The target is an FMN-dependent NADH-azoreductase from Pseudomonadota, possibly just one domain of it. The site is a largely hydrophobic stretch of beta sheet with its neighboring helices and loops.

Target sequence: MAAPLPPVGSTYAKAVTSRDADSAAFALSETLISEIEATDCLLINTPMHNFTVPAALKLWIDYVLRINRTFRSTPEGKVGLMRDRPSFVIVGSGGVHSGPNARQADFLTPYLRYALGSIGLHDLRFFLLQ

Starting minibinder, 92 residues: SNLTVVPVPIDPENMDELVDELVEFIVEANVDAVLDMAIRKAEAEGGEEALKRNLKKAEGILEKLREDLKKIFKEEGFPKILVVIVPYTPDN

Predicted starting complex, target first:
Amino acid sequence: MAAPLPPVGSTYAKAVTSRDADSAAFALSETLISEIEATDCLLINTPMHNFTVPAALKLWIDYVLRINRTFRSTPEGKVGLMRDRPSFVIVGSGGVHSGPNARQADFLTPYLRYALGSIGLHDLRFFLLQ
Amino acid sequence: SNLTVVPVPIDPENMDELVDELVEFIVEANVDAVLDMAIRKAEAEGGEEALKRNLKKAEGILEKLREDLKKIFKEEGFPKILVVIVPYTPDN
């Protein structure tokens, strides 16, 4: 099982704006992006925390969404740079801190469609185990 | 523990077995979350019928996943799969 991802800090943000490809923060981001590029299919298994993605998955997303590497900004908007692939998203039960009936809204699905769509992943297939 | 990568070198002769193992791994990753929610609902509402219904619904969703994965493997020539697992923690 993989180790927890470190928080995205000011060093990572500075490296992105300076385009310093040799920084340690860029190395981790590059590793995670390369893992996606080396495969043909993505499978994400995640619970829902507070209506959306858990912090750990958000950190993975923060490392994977990288300007000029997985998406590019143009005057017409953001353009994804990754080859599309089937992406399965299995969502387990969420919100155990409040009863199941208190967690009615699903902000996870639209967030992932938008975030992964921005890097070129449009074939998302959701399996909600709720 | 937050992320798992599974580079799956698929042998066509045991594709069904590998898909079943992947689905079972996903079941194991979700069983605690599904049970915790179902138990809390049963405790609050006394709903054994709701527990059975929810478990059967989850089973059907996982069977659909199994069917879709087998279809992709057959159509795509045994793709390499990256698996990203975020474990369920009851305190979050």
């Amino acid at each position: 099982m993989a180790a927890p991802l470190p928080p995205v800090g000011s060093t990572y943000a500075k490296a992105v704006t300076s385009r310093d490809a040799d920084s340690a923060a860029f190395a981790l981001s590059e590793t995670l992006i390369s893992e996606i590029e080396a495969t043909d299919c993505l499978l994400i298994n995640t619970p829902m925390h507070n209506f959306t993605v858990p912090a750990a998955l958000k950190l993975w997303i923060d490392y994977v969404l990288r300007i000029n590497r997985t998406f590019r900004s143009t005057p017409e908007g953001k353009v994804g740079l990754m080859r599309d692939r089937p992406s399965f998203v299995i969502v387990g039960s969420g919100g155990v801190h409040s009863g199941p009936n208190a967690r009615q809204a699903d902000f996870l699905t639209p967030y992932l469609r938008y975030a992964l769509g921005s890097i070129g992943l449009h074939d998302l297939r959701f399996f909600l185990l709720q | 523990s937050n992320l798992t990568v599974v580079p799956v070198p698929i042998d066509p002769e045991n594709m069904d077995e590998l898909v079943d193992e992947l689905v079972e791994f996903i079941v194991e990753a979700n069983v605690d979350a599904v049970l915790d929610m179902a138990i809390r609902k049963a405790e609050a509402e006394g709903g054994e019928e709701a527990l059975k219904r929810n478990l059967k619904k989850a089973e059907g969703i996982l069977e659909k996943l199994r069917e879709d994965l087998k279809k992709i493997f057959k159509e795509e020539g045994f793709p390499k799969i990256l698996v990203v697992i975020v474990p369920y923690t009851p305190d979050n």

Every structure here is modelled, and every effect on binding is judged from the predicted interface, not measured.

The binder's second strand pairs with the target's backbone from D40 to N45, while its two helices cover the sheet around target F88, I90 and F127. Each mutant is compared with the reference, the best design so far.

What happens with V84L and V86M in the binder's second strand, where V84 touches target I44 and W60, and V86 meets target T46, P47, P54 and L57? Predicted binding stays about the same, so neither is kept. L84 adds target L42, and M86 trades target P47 for A56. Both retain their backbone hydrogen bonds, which may matter more than side-chain size.

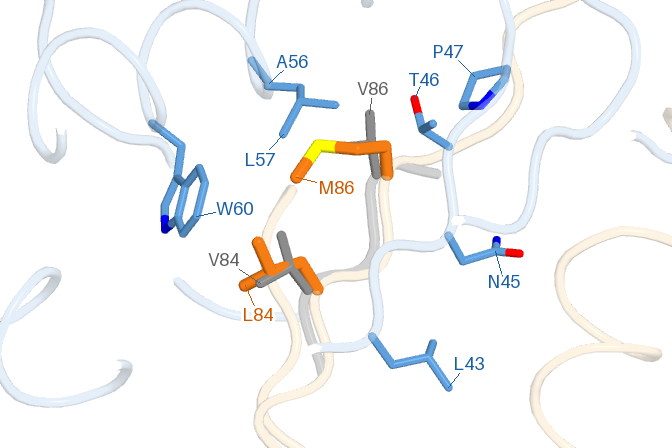
V84L and V86M near target L43, N45, L57 and W60, with old side chains gray, new ones orange and target residues blue. In every panel, a dashed line is a polar contact in that particular model; the description keeps to bonds found in a majority of the models.

Does D68E change anything, given that D68 in the binder's second helix rests against target F127? Binding is predicted to hold level, and the reference stands. The longer glutamate reaches target F88 and forms a salt bridge with target R125, whose benefit may be offset by the cost of shedding water.

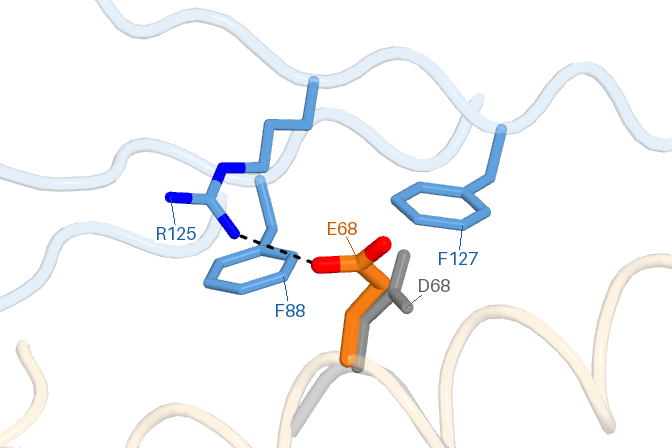
D68E beside target F88, R125 and F127.

What about K57S, which shortens a second-helix lysine that only grazes target Q130? No real change in binding is predicted, and it is set aside. Serine has no lasting target contact, but there was apparently little to lose.

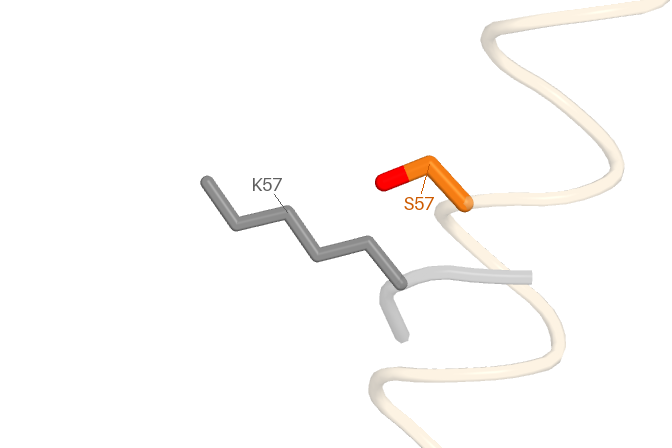
K57S, with the old binder laid onto the new pose and no target residue close enough to draw.

How does the binder fare with D68A, removing the charge beside target F127? Predicted binding is essentially unchanged, so D68 stays. Alanine touches target F88 instead. With aspartate, glutamate and alanine performing alike, this position seems not to need a charge.

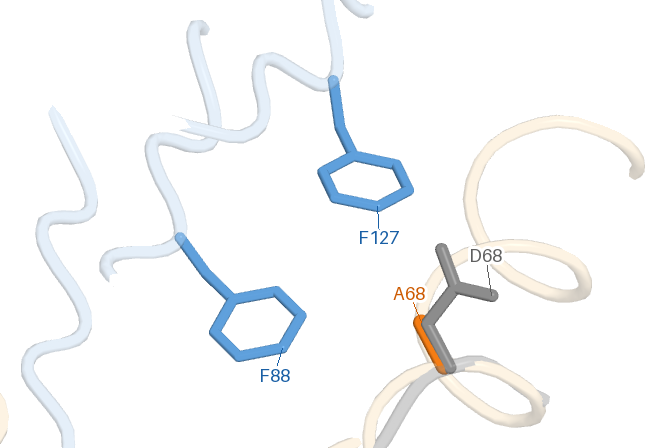
D68A with target F88 and F127.

What follows from I26D, where the first helix sets an isoleucine against target L43 and I90? The substitution is predicted to impair binding severely and is dropped. Aspartate hydrogen-bonds to target N45 and still meets I90, but loses L43. Burying a charge against hydrophobic side chains probably costs far more than the hydrogen bond returns.

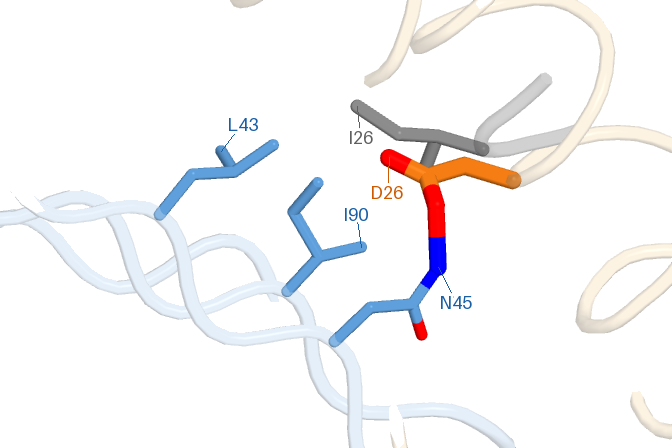
I26D among target L43, N45 and I90.

What do L65F and F73L do in the second helix, where L65 lies against target F88, I90 and F127, and F73 has no regular target partner? Together they are predicted to improve binding, and this mutant becomes the reference. F65 keeps those neighbors and adds target L43, L73 stays off the target, and binder I72 gains target R125. The ring plausibly fills the hydrophobic patch better, though this pair alone cannot assign the credit.

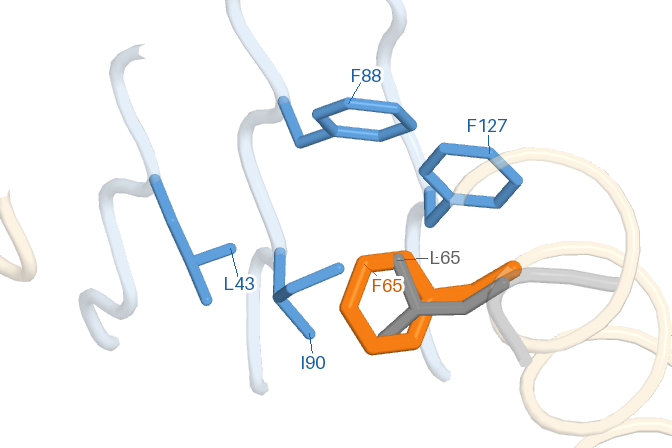
L65F among target L43, F88, I90 and F127.

Do S1V and K64M matter, when the terminal S1 brushes target P4 and A56, and second-helix K64 leans on target F127? The prediction is for similar binding, and neither carries forward. V1 settles against target A56 while M64 nearly leaves F127, so gains and losses may cancel. New contacts from binder K41 to target Q130 and binder N92 to target H49 bring no evident advantage.

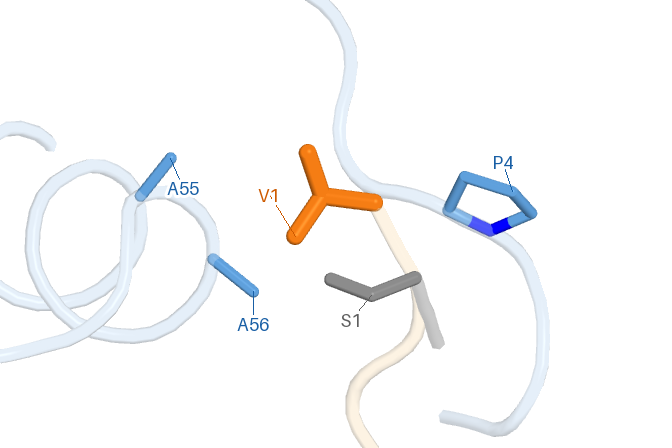
S1V near target P4, A55 and A56.

What comes of A44E, at a first-helix position with no consistent target contact? It is predicted to improve binding and joins L65F and F73L in the reference. Glutamate makes no consistent contact either, and binder K80 loses a hydrogen bond to target D40, so the contacts do not explain the gain. Longer-range electrostatics or an effect on the helix are only possibilities.

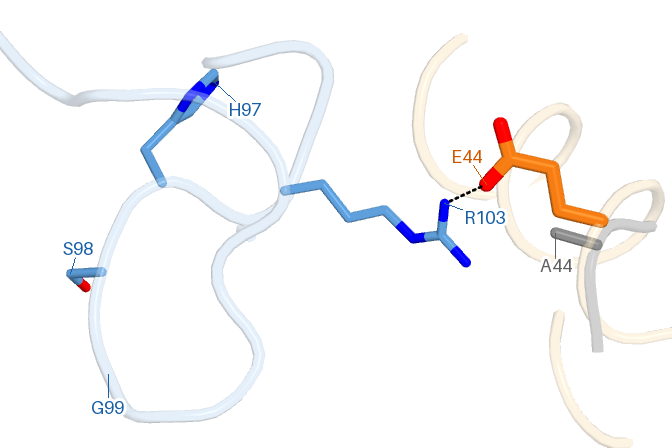
A44E with target H97, S98, G99 and R103.

How do I72F and L82F fare, when second-helix I72 touches target P86, F88 and R125, and the binder strand's L82 sits among target E35, I36, T39 and L42? The pair is predicted to impair binding and is discarded. F72 trades target R125 for C41, and F82 reaches target W60, while binder L3 loses target A56 and L57. The added bulk may displace the binder's N-terminal loop, but neither ring can be blamed individually.

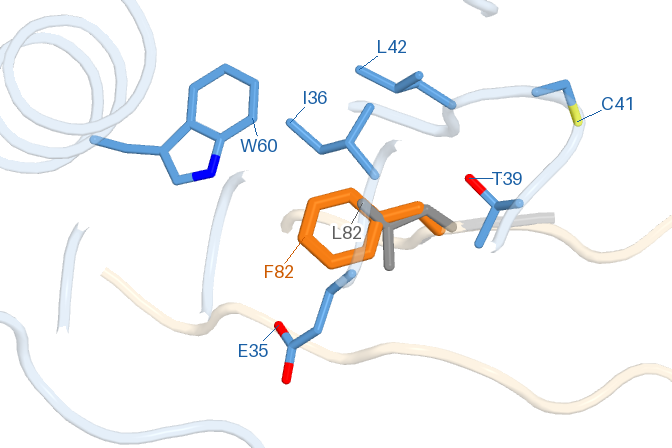
L82F among target E35, I36, T39, L42 and W60.

What if F65L restores leucine where the binder's ring meets target L43, F88, I90 and F127, with L73 left in place? Impaired binding is predicted, so F65 stays. Leucine loses target L43, and although binder L69 picks up that contact, it apparently does not compensate. This isolates position 65 and supports the phenylalanine as a source of the earlier gain.

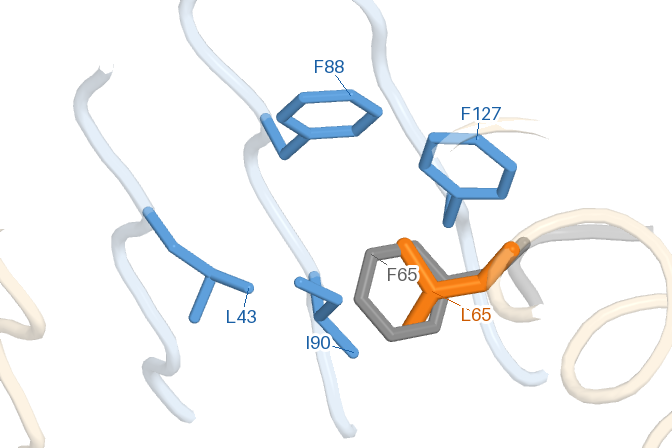
F65L with target L43, F88, I90 and F127.

Does V34L make a difference where the first helix touches target L129? Modelled binding hardly moves, and valine remains. Leucine meets the same target residue, suggesting that its extra carbon finds nothing more to cover.

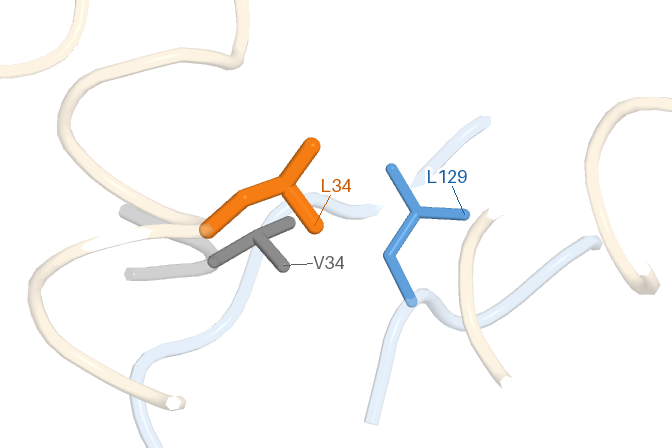
V34L beside target L129.

What do L82P and V84R do to the binder's strand, where L82 pairs with the backbone of target C41 and L43, and V84 with that of L43 and N45? They are predicted to impair binding greatly, and both are rejected. The binder cannot be placed reliably, so there are no new contacts to read. Proline lacks the amide hydrogen used in strand pairing, and arginine brings a charge toward target I44 and W60; from this mutant alone, either could be responsible.

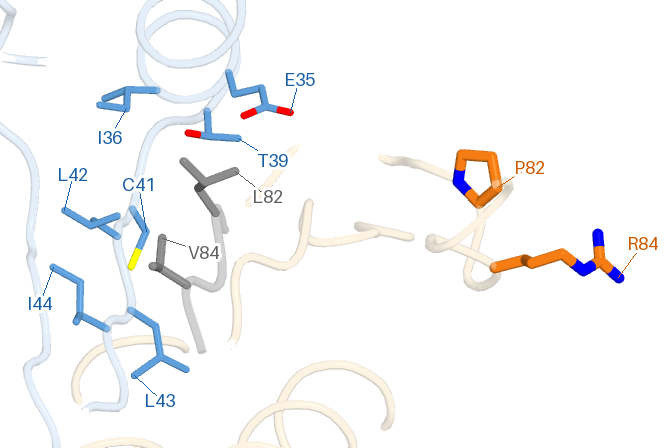
L82P and V84R laid onto the earlier design's pose, near target E35, C41, L42, L43 and I44.

How does F65L, replacing the ring against target L43, F88, I90 and F127, combine with T89S, at a binder loop residue that skims target H49? This mutant is predicted to impair binding and is not kept. Position 65 again loses target L43, and S89 has no stable partner. Since F65L alone is unfavorable, the missing ring probably suffices to explain the result.

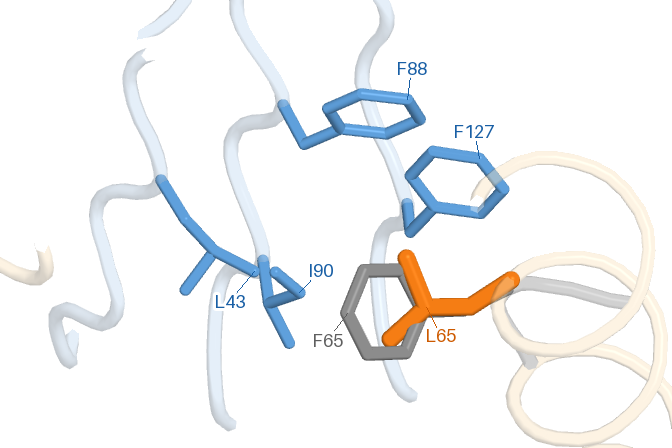
F65L amid target L43, F88, I90 and F127.

What about R40E and I81V, where first-helix R40 just reaches target G94 and the binder strand's I81 contacts target C41? Binding is expected to remain much as it is, leaving the reference in place. E40 lies against target V96 and V81 keeps target C41, so the smaller strand residue seems to do the same job.

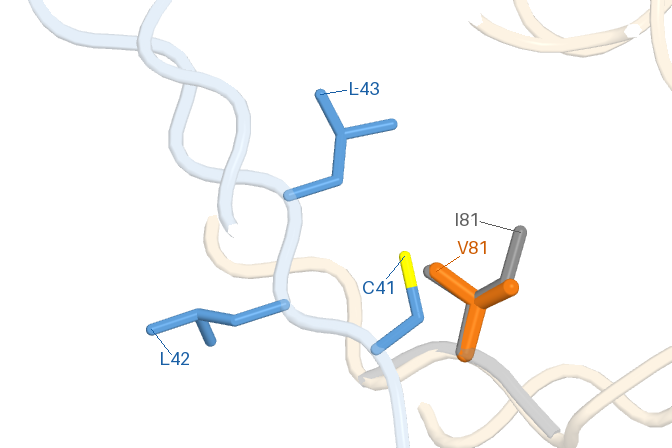
I81V beside target C41, L42 and L43.

What is the effect of N30A, when this first-helix asparagine hydrogen-bonds to target N45 and the backbone of G92, and also touches target L129? The substitution is predicted to impair binding sharply, so N30 is retained. Alanine loses the hydrogen bonds and makes only glancing contact with target N45 and L129. The amide likely anchors the helix by satisfying polar groups in otherwise hydrophobic surroundings.

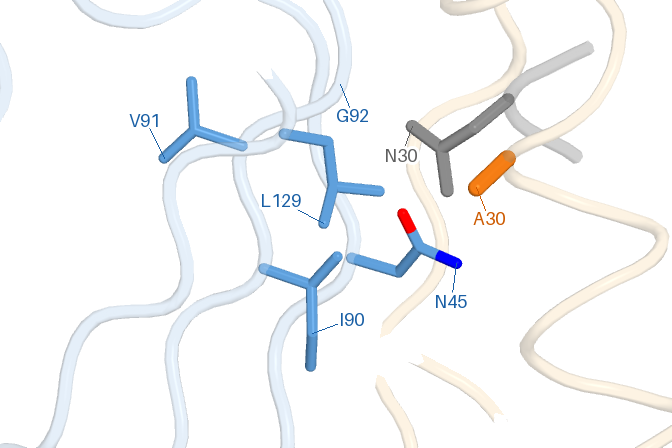
N30A near target N45, I90, G92 and L129.

How do L3I and I26K play out, with L3 in the binder's N-terminal loop against target A56, L57 and W60, and binder I26 now against target N45 and I90? Together they are predicted to impair binding, and neither is adopted. I3 keeps its neighbors and adds target L5. K26 makes a backbone hydrogen bond with target N45 but leaves I90, and binder N30 and V34 both lose target L129. Given I26D, the charge at position 26 is the likelier cause, though it is not isolated here.

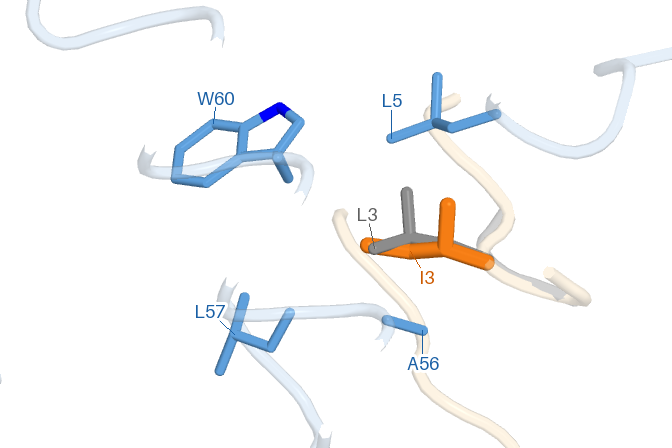
L3I among target L5, A56, L57 and W60.

What does V84R do alone, replacing the valine beside target I44 and W60? Predicted binding is about equal to that of the reference, which stays. Arginine loses target I44 but preserves the strand pairing and the W60 contact, and forms a salt bridge with target E35. This points to proline as the main problem in the earlier L82P and V84R mutant.

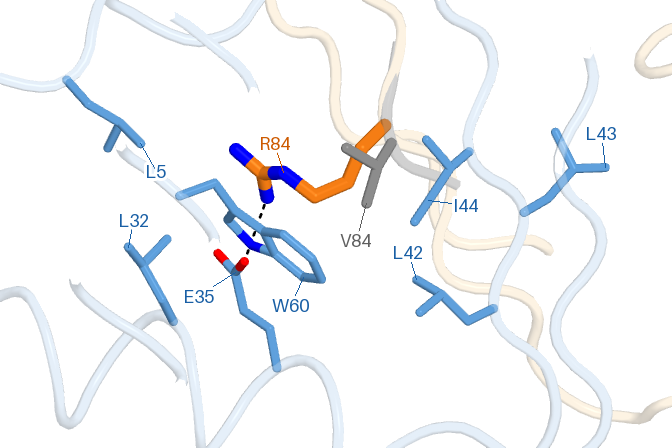
V84R with target E35, L43, I44 and W60.

And what of L82R, at the leucine nestled among target E35, I36, T39 and L42? It is predicted to leave binding roughly unchanged and is not carried forward. Arginine loses target I36 but hydrogen-bonds to the backbone of E35, and the strand stays paired. Its long aliphatic stem probably stands in for leucine, suggesting that backbone pairing matters more here than a fully hydrophobic side chain.

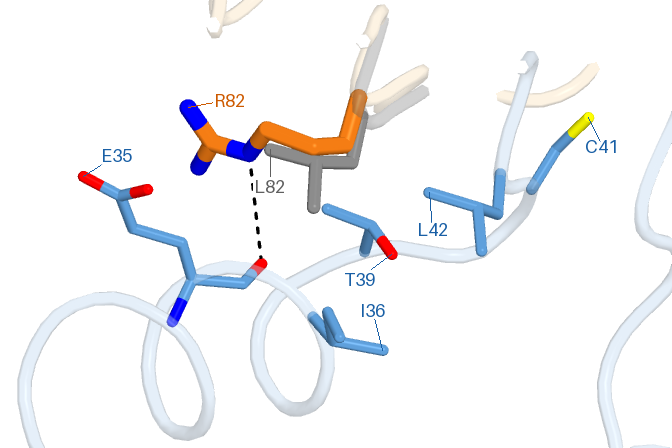
L82R among target E35, I36, T39, C41 and L42.

What happens with K57T, at the second-helix lysine that lightly contacts target Q130? It is predicted to impair binding, so lysine stays. Threonine grazes Q130 too, leaving the contacts no help as an explanation. Because serine is tolerated, lost charge is an unlikely cause; threonine's beta branch may suit this helix poorly.

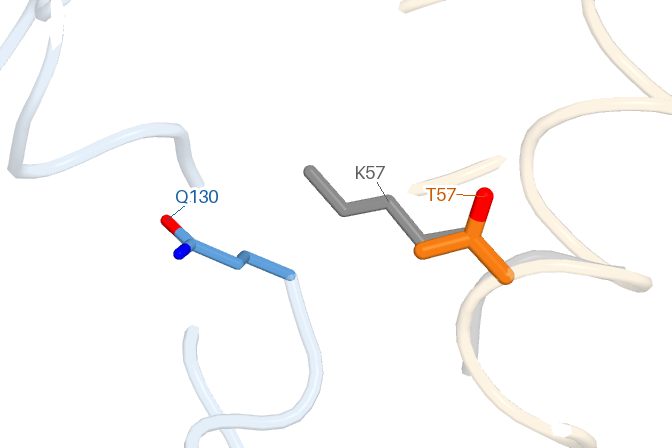
K57T near target Q130.

The best design carries A44E, L65F and F73L, which together are predicted to improve binding greatly over the start, with a confidently modelled interface.

Final sequence: SNLTVVPVPIDPENMDELVDELVEFIVEANVDAVLDMAIRKAEEEGGEEALKRNLKKAEGILEKFREDLKKILKEEGFPKILVVIVPYTPDN

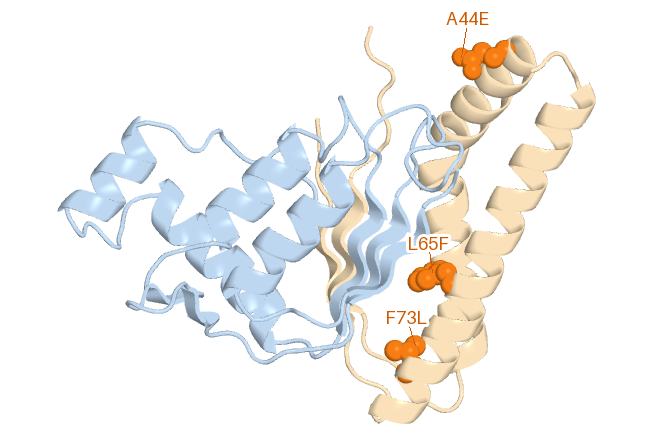
The whole final complex, with the target pale blue, the binder pale orange and side chains that differ from the start as orange spheres.

The predictions favor a binder whose strand, through positions 80, 82, 84 and 86, pairs with the target's backbone from D40 to N45. Side chains there have some freedom: medium-sized aliphatic residues serve at 82, 84 and 86, and arginine is tolerated at either 82 or 84, where it can reach target E35. The helices appear more demanding. They do best with phenylalanine at 65 against target L43, F88, I90 and F127, a hydrophobic isoleucine at 26 beside target I90, and asparagine at 30 to hydrogen-bond with target N45 and G92. Glutamate at binder position 44 is favored for reasons the contacts leave open, whereas new salt bridges from 68 or 84 bring no predicted gain.

The predictions argue against a charge at binder position 26, removing the amide at 30, reverting 65 to leucine and placing threonine at 57. On the evidence of paired substitutions, they also disfavor proline in the pairing strand and phenylalanines at 72 and 82 together.